# Nanobody variants against a Solibacillus antibiotic biosynthesis monooxygenase

Target sequence: MFTVTNRICVKKGFGHKMAPAFIASKSLLNWDGFNKVEVNVCTQPEDHDEMNIMSYWDTLEQFESWRISDDFKAIHSRQASGSGESPVISNRVVISEIAGVLAK

Starting nanobody, numbered sequentially along the chain: QVKLEESGGGSVQTGGSLRLTCAASGRILTINEMGWFRQAPGKEREFVSGILFFLGRTGYADSVKGRFTISRDNAKNTVDLQMNSLKPEDTAIYYCAAAEESRWNDSGGDMDYWGQGTQVTVSS

Folding the sequences together gives this model.
Amino acid sequence: MFTVTNRICVKKGFGHKMAPAFIASKSLLNWDGFNKVEVNVCTQPEDHDEMNIMSYWDTLEQFESWRISDDFKAIHSRQASGSGESPVISNRVVISEIAGVLAK
Amino acid sequence: QVKLEESGGGSVQTGGSLRLTCAASGRILTINEMGWFRQAPGKEREFVSGILFFLGRTGYADSVKGRFTISRDNAKNTVDLQMNSLKPEDTAIYYCAAAEESRWNDSGGDMDYWGQGTQVTVSS
Repeated sequence: MFTVTNRICVKKGFGHKMAPAFIASKSLLNWDGFNKVEVNVCTQPEDHDEMNIMSYWDTLEQFESWRISDDFKAIHSRQASGSGESPVISNRVVISEIAGVLAK
Repeated sequence: QVKLEESGGGSVQTGGSLRLTCAASGRILTINEMGWFRQAPGKEREFVSGILFFLGRTGYADSVKGRFTISRDNAKNTVDLQMNSLKPEDTAIYYCAAAEESRWNDSGGDMDYWGQGTQVTVSS
């Protein structure tokens, strides 16, 4: 099982404000191998907010199938049509294999 | 590693059109920006156009705005530059570049990977 995390720096004050947009699409729930997505917001930095959009996948192949799909393109194209300067400063995608779990 | 391969360069008359294609291969799932730079003889490499994969935003240098269009084929992992109304001043080696970190308000930020370049020549 893998995590794919989009690490996003946004303008100060926008982390919690933008979070609902990252779980708005229901189409992802129908994809084989998708388990969940979590939106984490860190407000500790003084000059920006940090967001981590962490998705959980059975395999990287299943994630790649979604990543290259029309569903993915449609979600990201809609968000790109916004007016004015985006509150997003930067982003980076990190792929990790889950090496262990301790859960109640 | 990520490998970038440019194609579509060549010679054209003033007012003509060319389409460049950059194909990305290797560890591409973490690439979040691709773009085009160019270098004319005796000049520094300059930003031409870029596309940010997250939210799909595009950017253009002022000198090419309205004439060039950048687009991405998500399924093929290719980025195209459609160059219309070409001028002799557009003559350069055109380089594809890619980055793992996308800088949204800073066109042509630091790039991690570079292609070998393709020659574009625009004659009078």

All structures here, and every gain, loss or tie, are computational predictions rather than measurements.

## Leu55 to Phe and Ser102 to Arg

Swapping the nanobody's Leu55 to Phe (CDR2) and Ser102 to Arg (CDR3) is predicted to be severely damaging. In the parent sequence, Leu55 rests against target Gln79, and Ser102 forms a backbone hydrogen bond with target Asn91. The variant cannot be placed reliably. Either larger side chain might crowd the interface.

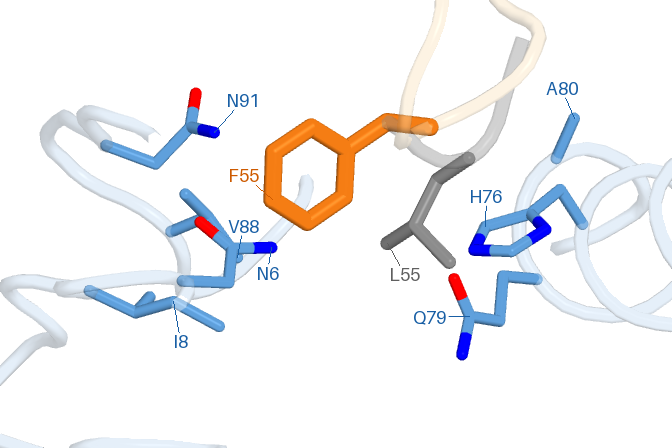
Leu55 to Phe near target His76, Gln79 and Ala80, with the old side chain gray, the new one orange and target residues blue. Each close-up shows one of several predicted models, with close polar atoms joined by dashes; the text counts only contacts that most of the models share.

## Arg103 to Val

With Arg103 to Val in CDR3, predicted binding is essentially unchanged. Both side chains only graze target Ile89 and Ser90, which may explain the tolerance, although the binder's Glu101 loses its salt bridge to target Arg92. The parent sequence stays.

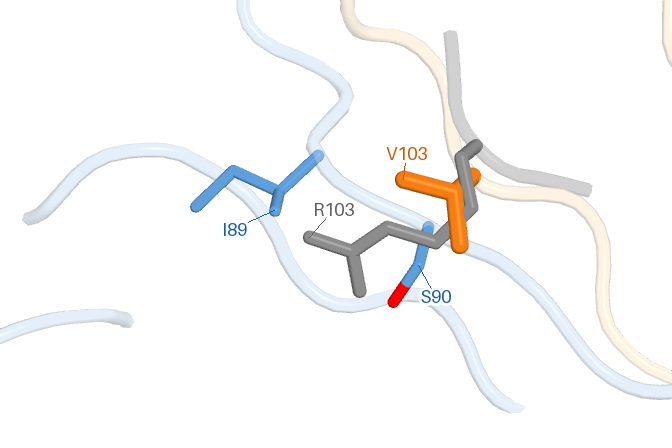
Arg103 to Val beside target Ile89 and Ser90.

## Ile28 to Trp

Ile28 to Trp in CDR1 is predicted to be advantageous. Ile makes no lasting contact, whereas Trp lies against Glu64, Arg67 and Ile68 on a target helix. The broad ring probably helps by covering Ile68 and the aliphatic stretches of the charged side chains. This variant becomes the parent sequence.

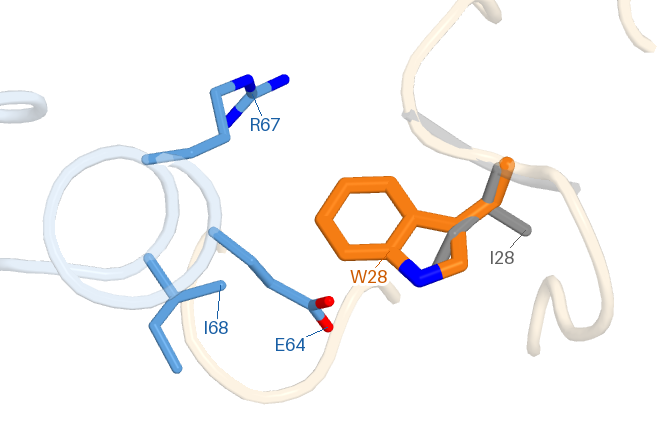
Ile28 to Trp with target Glu64, Arg67 and Ile68.

## Leu55 to Gly and Gly56 to Asn

Leu55 to Gly with Gly56 to Asn, both in CDR2, ranks better. The leucine's contact with target Gln79 goes, and the new residues only brush target His76 and, for Asn56, Ser77. Binder Phe54, however, moves from target Ile8, Phe22 and Asn91 to Phe72, His76 and Val93. A reshaped loop may seat that ring better. Both swaps are kept.

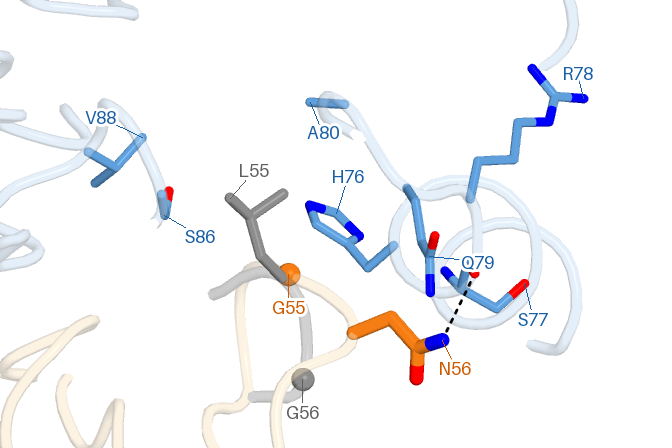
Leu55 to Gly and Gly56 to Asn near target His76, Ser77, Gln79 and Ala80.

## Thr30 to Ser and Glu100 to Asp

Combining Thr30 to Ser (CDR1) with Glu100 to Asp (CDR3) is expected to hurt badly. In the parent sequence, Thr30 sits against target Val93 and Ile95, and Glu100 forms a salt bridge with target Arg92. Shortening both might loosen the hold on this strand, but no dependable complex emerges to show it.

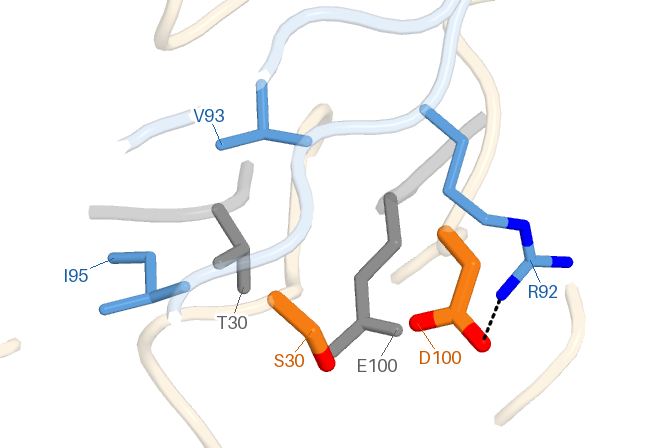
Glu100 to Asp and Thr30 to Ser with target Arg92, Val93 and Ile95.

## Thr30 to Ser, Glu100 to Asp and Trp104 to Ala

Thr30 to Ser, Glu100 to Asp and Trp104 to Ala together rank far worse than the parent sequence. There, Trp104 in CDR3 covers target Val88, Ile89 and Ser90 and hydrogen-bonds to Asn91 and the Ile89 backbone. Placement is again uncertain. Since the other two swaps already do this without Ala104, little can be concluded about it.

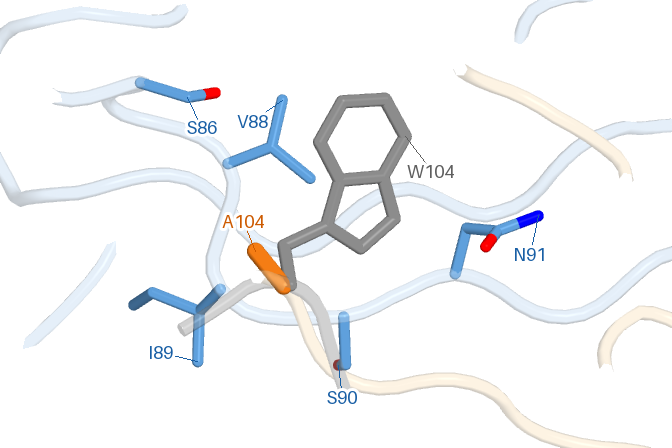
Trp104 to Ala near target Val88, Ile89, Ser90 and Asn91.

## Thr30 to Ser, Glu101 to Ile and Asn105 to Ser

Predicted binding is reduced by Thr30 to Ser with the CDR3 swaps Glu101 to Ile and Asn105 to Ser. Ile101 touches target Arg92 but cannot reproduce Glu's salt bridge or its hydrogen bond to target Ser90. Ser105 gives up hydrogen bonds to the target backbone at Ser86 and Val88, and Ser30 hardly reaches target Val93 and Ile95. The polar losses are plausible causes.

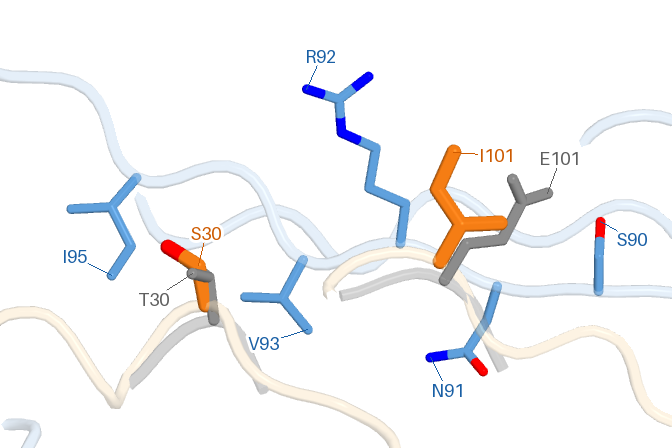
Glu101 to Ile and Thr30 to Ser with target Ser90, Arg92, Val93 and Ile95.

## Ser102 to Asn

Ser102 to Asn alone ranks far worse. Asn keeps the backbone pairing with target Asn91 and even adds a hydrogen bond to it, but neighboring binder Glu101 loses its bonds to target Ser90 and Arg92. A larger residue here seems to disturb the loop, which would also fit the earlier Arg variant.

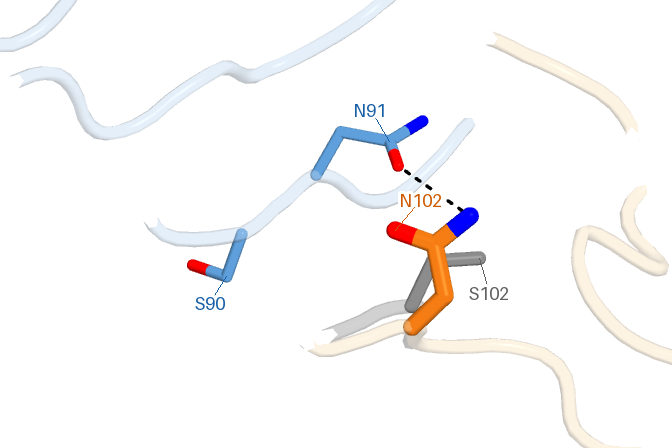
Ser102 to Asn beside target Ser90 and Asn91.

## Leu29 to Ile and Asn56 to Thr

Leu29 to Ile (CDR1) plus Asn56 to Thr (CDR2) is predicted to be damaging. Like Leu, Ile29 meets target Phe63, Glu64, Arg67 and Ile95, while Thr56 firms up a faint contact with target Ser77. Binder Trp28 does slip off target Glu64, but the contacts offer no clear explanation.

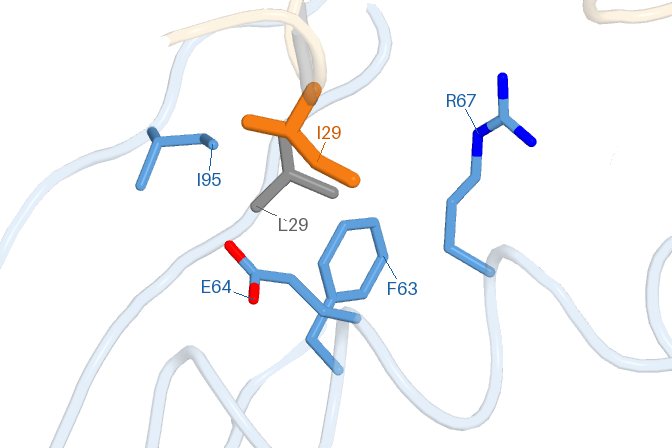
Leu29 to Ile among target Phe63, Glu64, Arg67 and Ile95.

## Thr30 to Ser and Glu33 to Gln

Thr30 to Ser with Glu33 to Gln, both in CDR1, is predicted to be tolerated, ranking about level. Ser30 has only a light touch on target Val93 and Ile95, and position 33 stays out of contact. Thr's methyl group thus appears dispensable here. The parent sequence is retained.

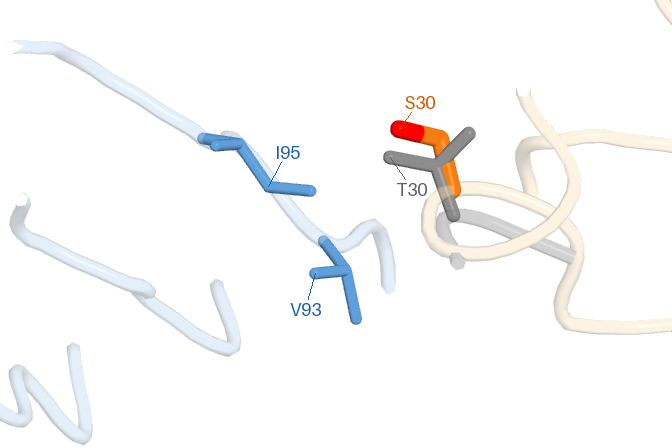
Thr30 to Ser with target Val93 and Ile95.

## Thr30 to Ser, Thr58 to Ile and Trp104 to Ala

Predicted binding is improved by Thr30 to Ser, Thr58 to Ile (CDR2) and Trp104 to Ala. Ser30 now holds its contact with target Val93 and Ile95, while position 58 remains away from the target. Ala104 sheds much of the tryptophan's contact but keeps its packing and backbone bond with target Ile89.

Elsewhere, binder Asn32 gains a hydrogen bond to the target's Asn91 backbone, and binder Ile31 bonds through its backbone to target Arg67. The nanobody may be settling more snugly, though no single swap can take the credit. All three are carried forward.

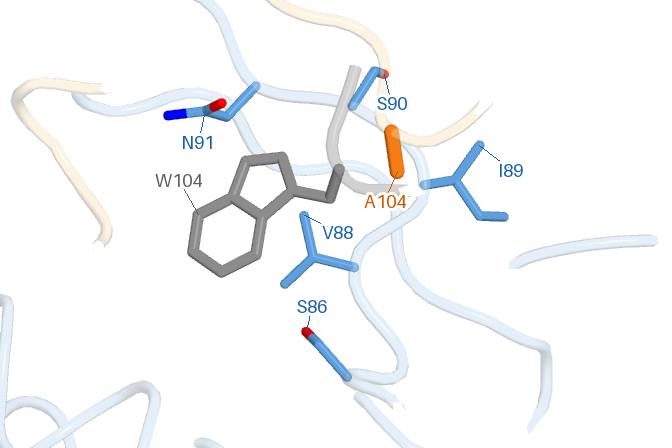
Trp104 to Ala alongside target Val88, Ile89, Ser90 and Asn91.

## Ala104 to Val

Ala104 to Val is expected to hurt. Ala's packing and backbone hydrogen bond with target Ile89 both disappear, leaving Val without a stable contact. Since the much larger Trp makes that bond, branching close to the backbone is a likelier problem than size.

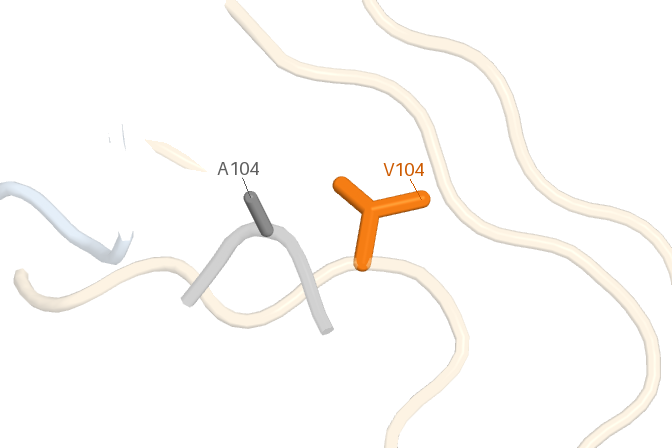
Ala104 to Val, with the old binder laid onto the new pose and no target residue close enough to draw.

## Leu52 to Gln and Glu100 to Asp

Leu52 to Gln (CDR2) with Glu100 to Asp ranks better. Leu only skims target Asn91, while Gln's amide hydrogen-bonds to it, a natural match for a polar partner. Asp100 loses the salt bridge but still leans on target Arg92 and keeps the backbone pairing with target Val93. Framework Asn74 also gains contacts with target Ser69 and Phe72.

Asp100 featured in two much poorer variants, so its effect may depend on context, or Gln52 may outweigh a cost. Both swaps enter the parent sequence.

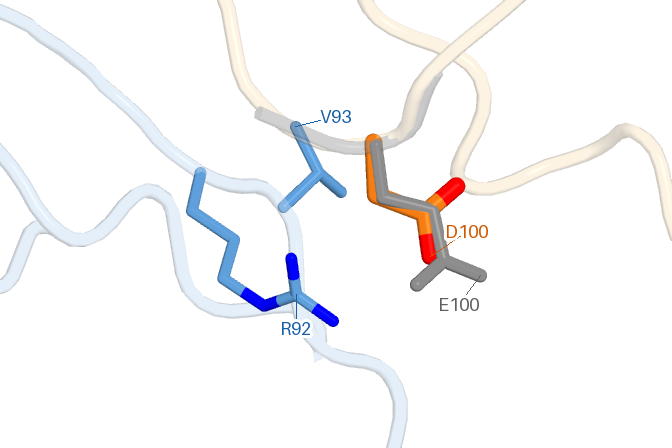
Glu100 to Asp beside target Arg92 and Val93.

## Ser30 to Lys, Phe53 to Thr and Ala104 to Phe

Predicted binding is sharply reduced with Ser30 to Lys, Phe53 to Thr (CDR2) and Ala104 to Phe. Lys30 leaves target Val93 and Ile95, a hydrophobic patch ill suited to a charge. Thr53 replaces ring packing against target Arg67 with a backbone hydrogen bond, and Phe104 retains only the backbone bond to target Ile89. Framework Arg72 also ends up near target Arg67, a potentially repulsive pairing.

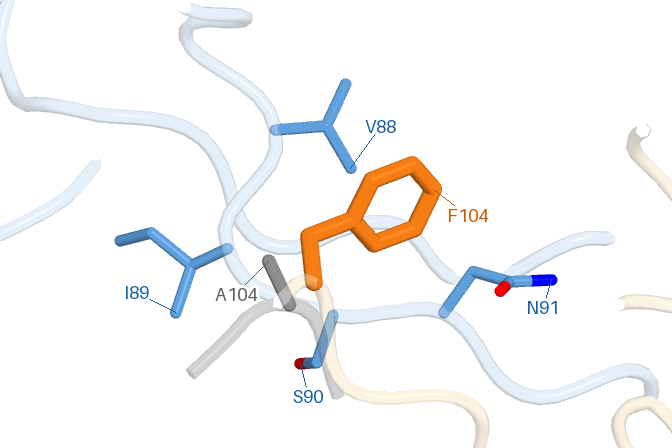
Ala104 to Phe near target Val88, Ile89, Ser90 and Asn91.

## Ile31 to Leu and Ser102 to Lys

Ile31 to Leu (CDR1) with Ser102 to Lys ranks far worse. In the parent sequence, Ile31 only grazes target Arg67, while Ser102 pairs with the target's Asn91 backbone. The variant has no trustworthy binding geometry. The Asn result makes Lys102 the stronger suspect, though Leu31 is not tested alone.

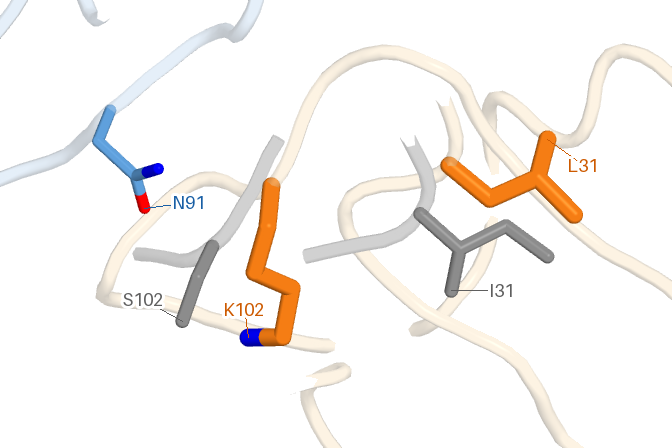
Ser102 to Lys and Ile31 to Leu, with target Asn91.

## Leu29 to Tyr and Arg103 to Trp

Leu29 to Tyr together with Arg103 to Trp is predicted to be highly damaging. Leu29 nestles against target Phe63, Glu64 and Arg67, and Arg103 now lies against target Ser90. With aromatics at both positions, the complex cannot be modelled with confidence. Either ring could be too bulky.

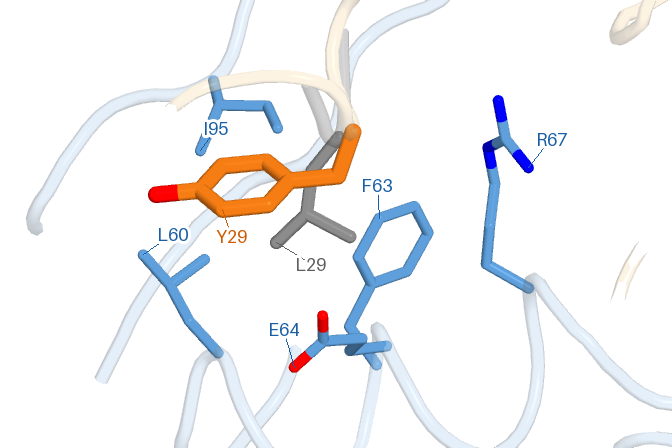
Leu29 to Tyr among target Leu60, Phe63, Glu64, Arg67 and Ile95.

## Gln52 to Ile and Asp100 to Glu

Gln52 to Ile with Asp100 to Glu ranks worse. Glu100 restores the salt bridge to target Arg92, but Ile52 cannot supply Gln's hydrogen bond to target Asn91, and binder Asn32 loses its bond to that residue's backbone. This suggests that the bonding around Asn91 matters more than the salt bridge, although the swaps are not separated.

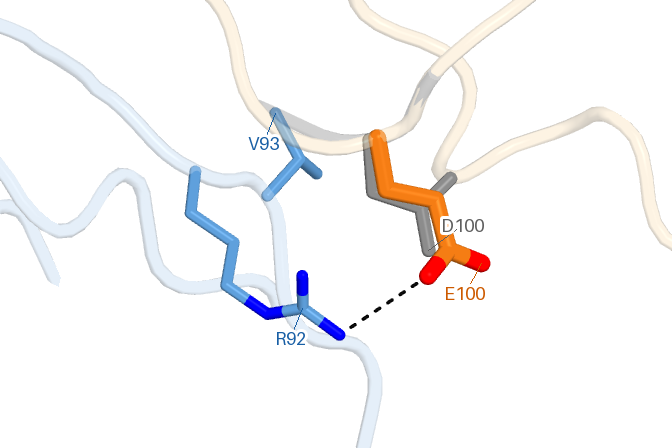
Asp100 to Glu beside target Arg92 and Val93.

## Leu29 to Ser

On its own, Leu29 to Ser greatly reduces predicted binding. Leu's contacts with target Phe63, Glu64 and Arg67 give way to an unresolved placement. A small polar residue probably cannot fill this site. With the Ile and Tyr variants also ranking worse, leucine's size and shape both appear to matter.

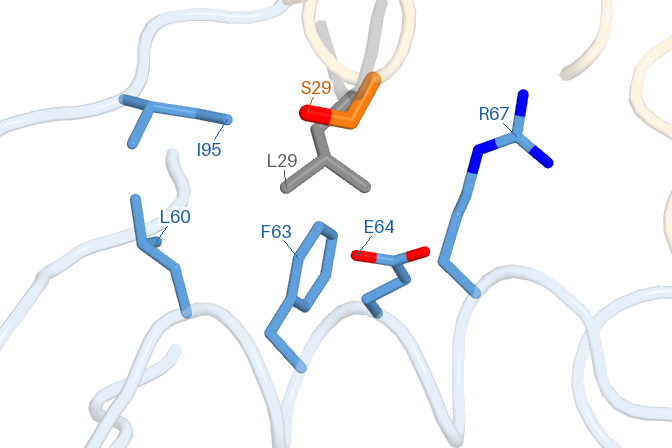
Leu29 to Ser, with the variant laid onto the earlier design's pose near target Phe63, Glu64, Arg67 and Ile95.

## Phe54 to Val, Arg103 to His and Ala104 to Tyr

Phe54 to Val (CDR2), Arg103 to His and Ala104 to Tyr are together expected to hurt considerably. Phe54 spans target Arg67, Phe72, His76 and Val93, whereas Val touches only Asn91. His103 keeps the contact with target Ser90, and Tyr104 adds contacts with target Val88 and Ser90. Losing the Phe54 ring is the likeliest cause, though it is not isolated.

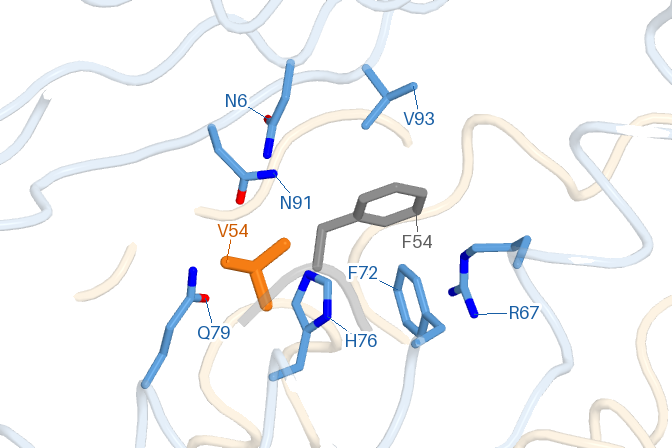
Phe54 to Val with target Arg67, Phe72, His76, Asn91 and Val93.

## What the predictions favor

The best design overall ranks far better than the start and has a confidently predicted interface. It carries Ile28 to Trp, Thr30 to Ser, Leu52 to Gln, Leu55 to Gly, Gly56 to Asn, Thr58 to Ile, Glu100 to Asp and Trp104 to Ala.

Its sequence: QVKLEESGGGSVQTGGSLRLTCAASGRWLSINEMGWFRQAPGKEREFVSGIQFFGNRIGYADSVKGRFTISRDNAKNTVDLQMNSLKPEDTAIYYCAAADESRANDSGGDMDYWGQGTQVTVSS

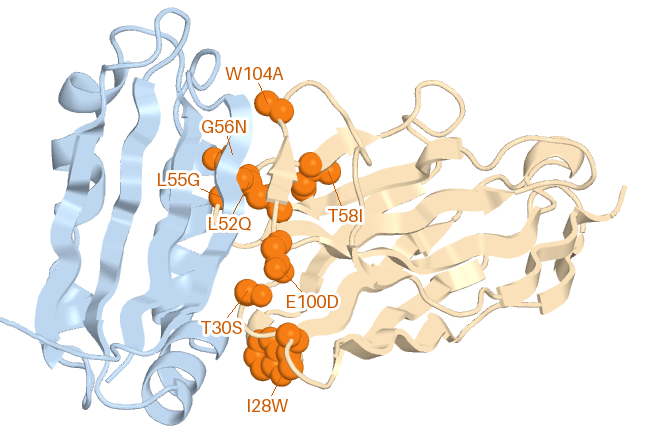
The whole final complex, with the target pale blue, the binder pale orange and side chains that differ from the start as orange spheres.

On the target's helical surface, from Phe63 to His76, the predictions favor well-fitted hydrophobic side chains: binder Trp28, Leu29 and Phe54, supported by Phe53. Single swaps back Trp28 and Leu29 directly. Framework Asn74 adds hydrogen bonds around target Arg67 and Ser69.

Along the target strand from Ile89 to Ile95, they favor backbone pairing through binder positions 100, 102 and 104, with a small Ser at 102 and Ala at 104. Amides at binder positions 32 and 52 suit target Asn91, acidic residues at 100 and 101 sit by target Arg92, and Ser or Thr at 30 fits against target Val93 and Ile95.

The clearest things to avoid are enlarging binder Ser102, replacing Leu29 with a small polar residue, and putting Val at 104. Evidence from combined swaps also argues against shrinking Phe54, placing Lys at 30, or giving up the hydrogen bonds to target Asn91.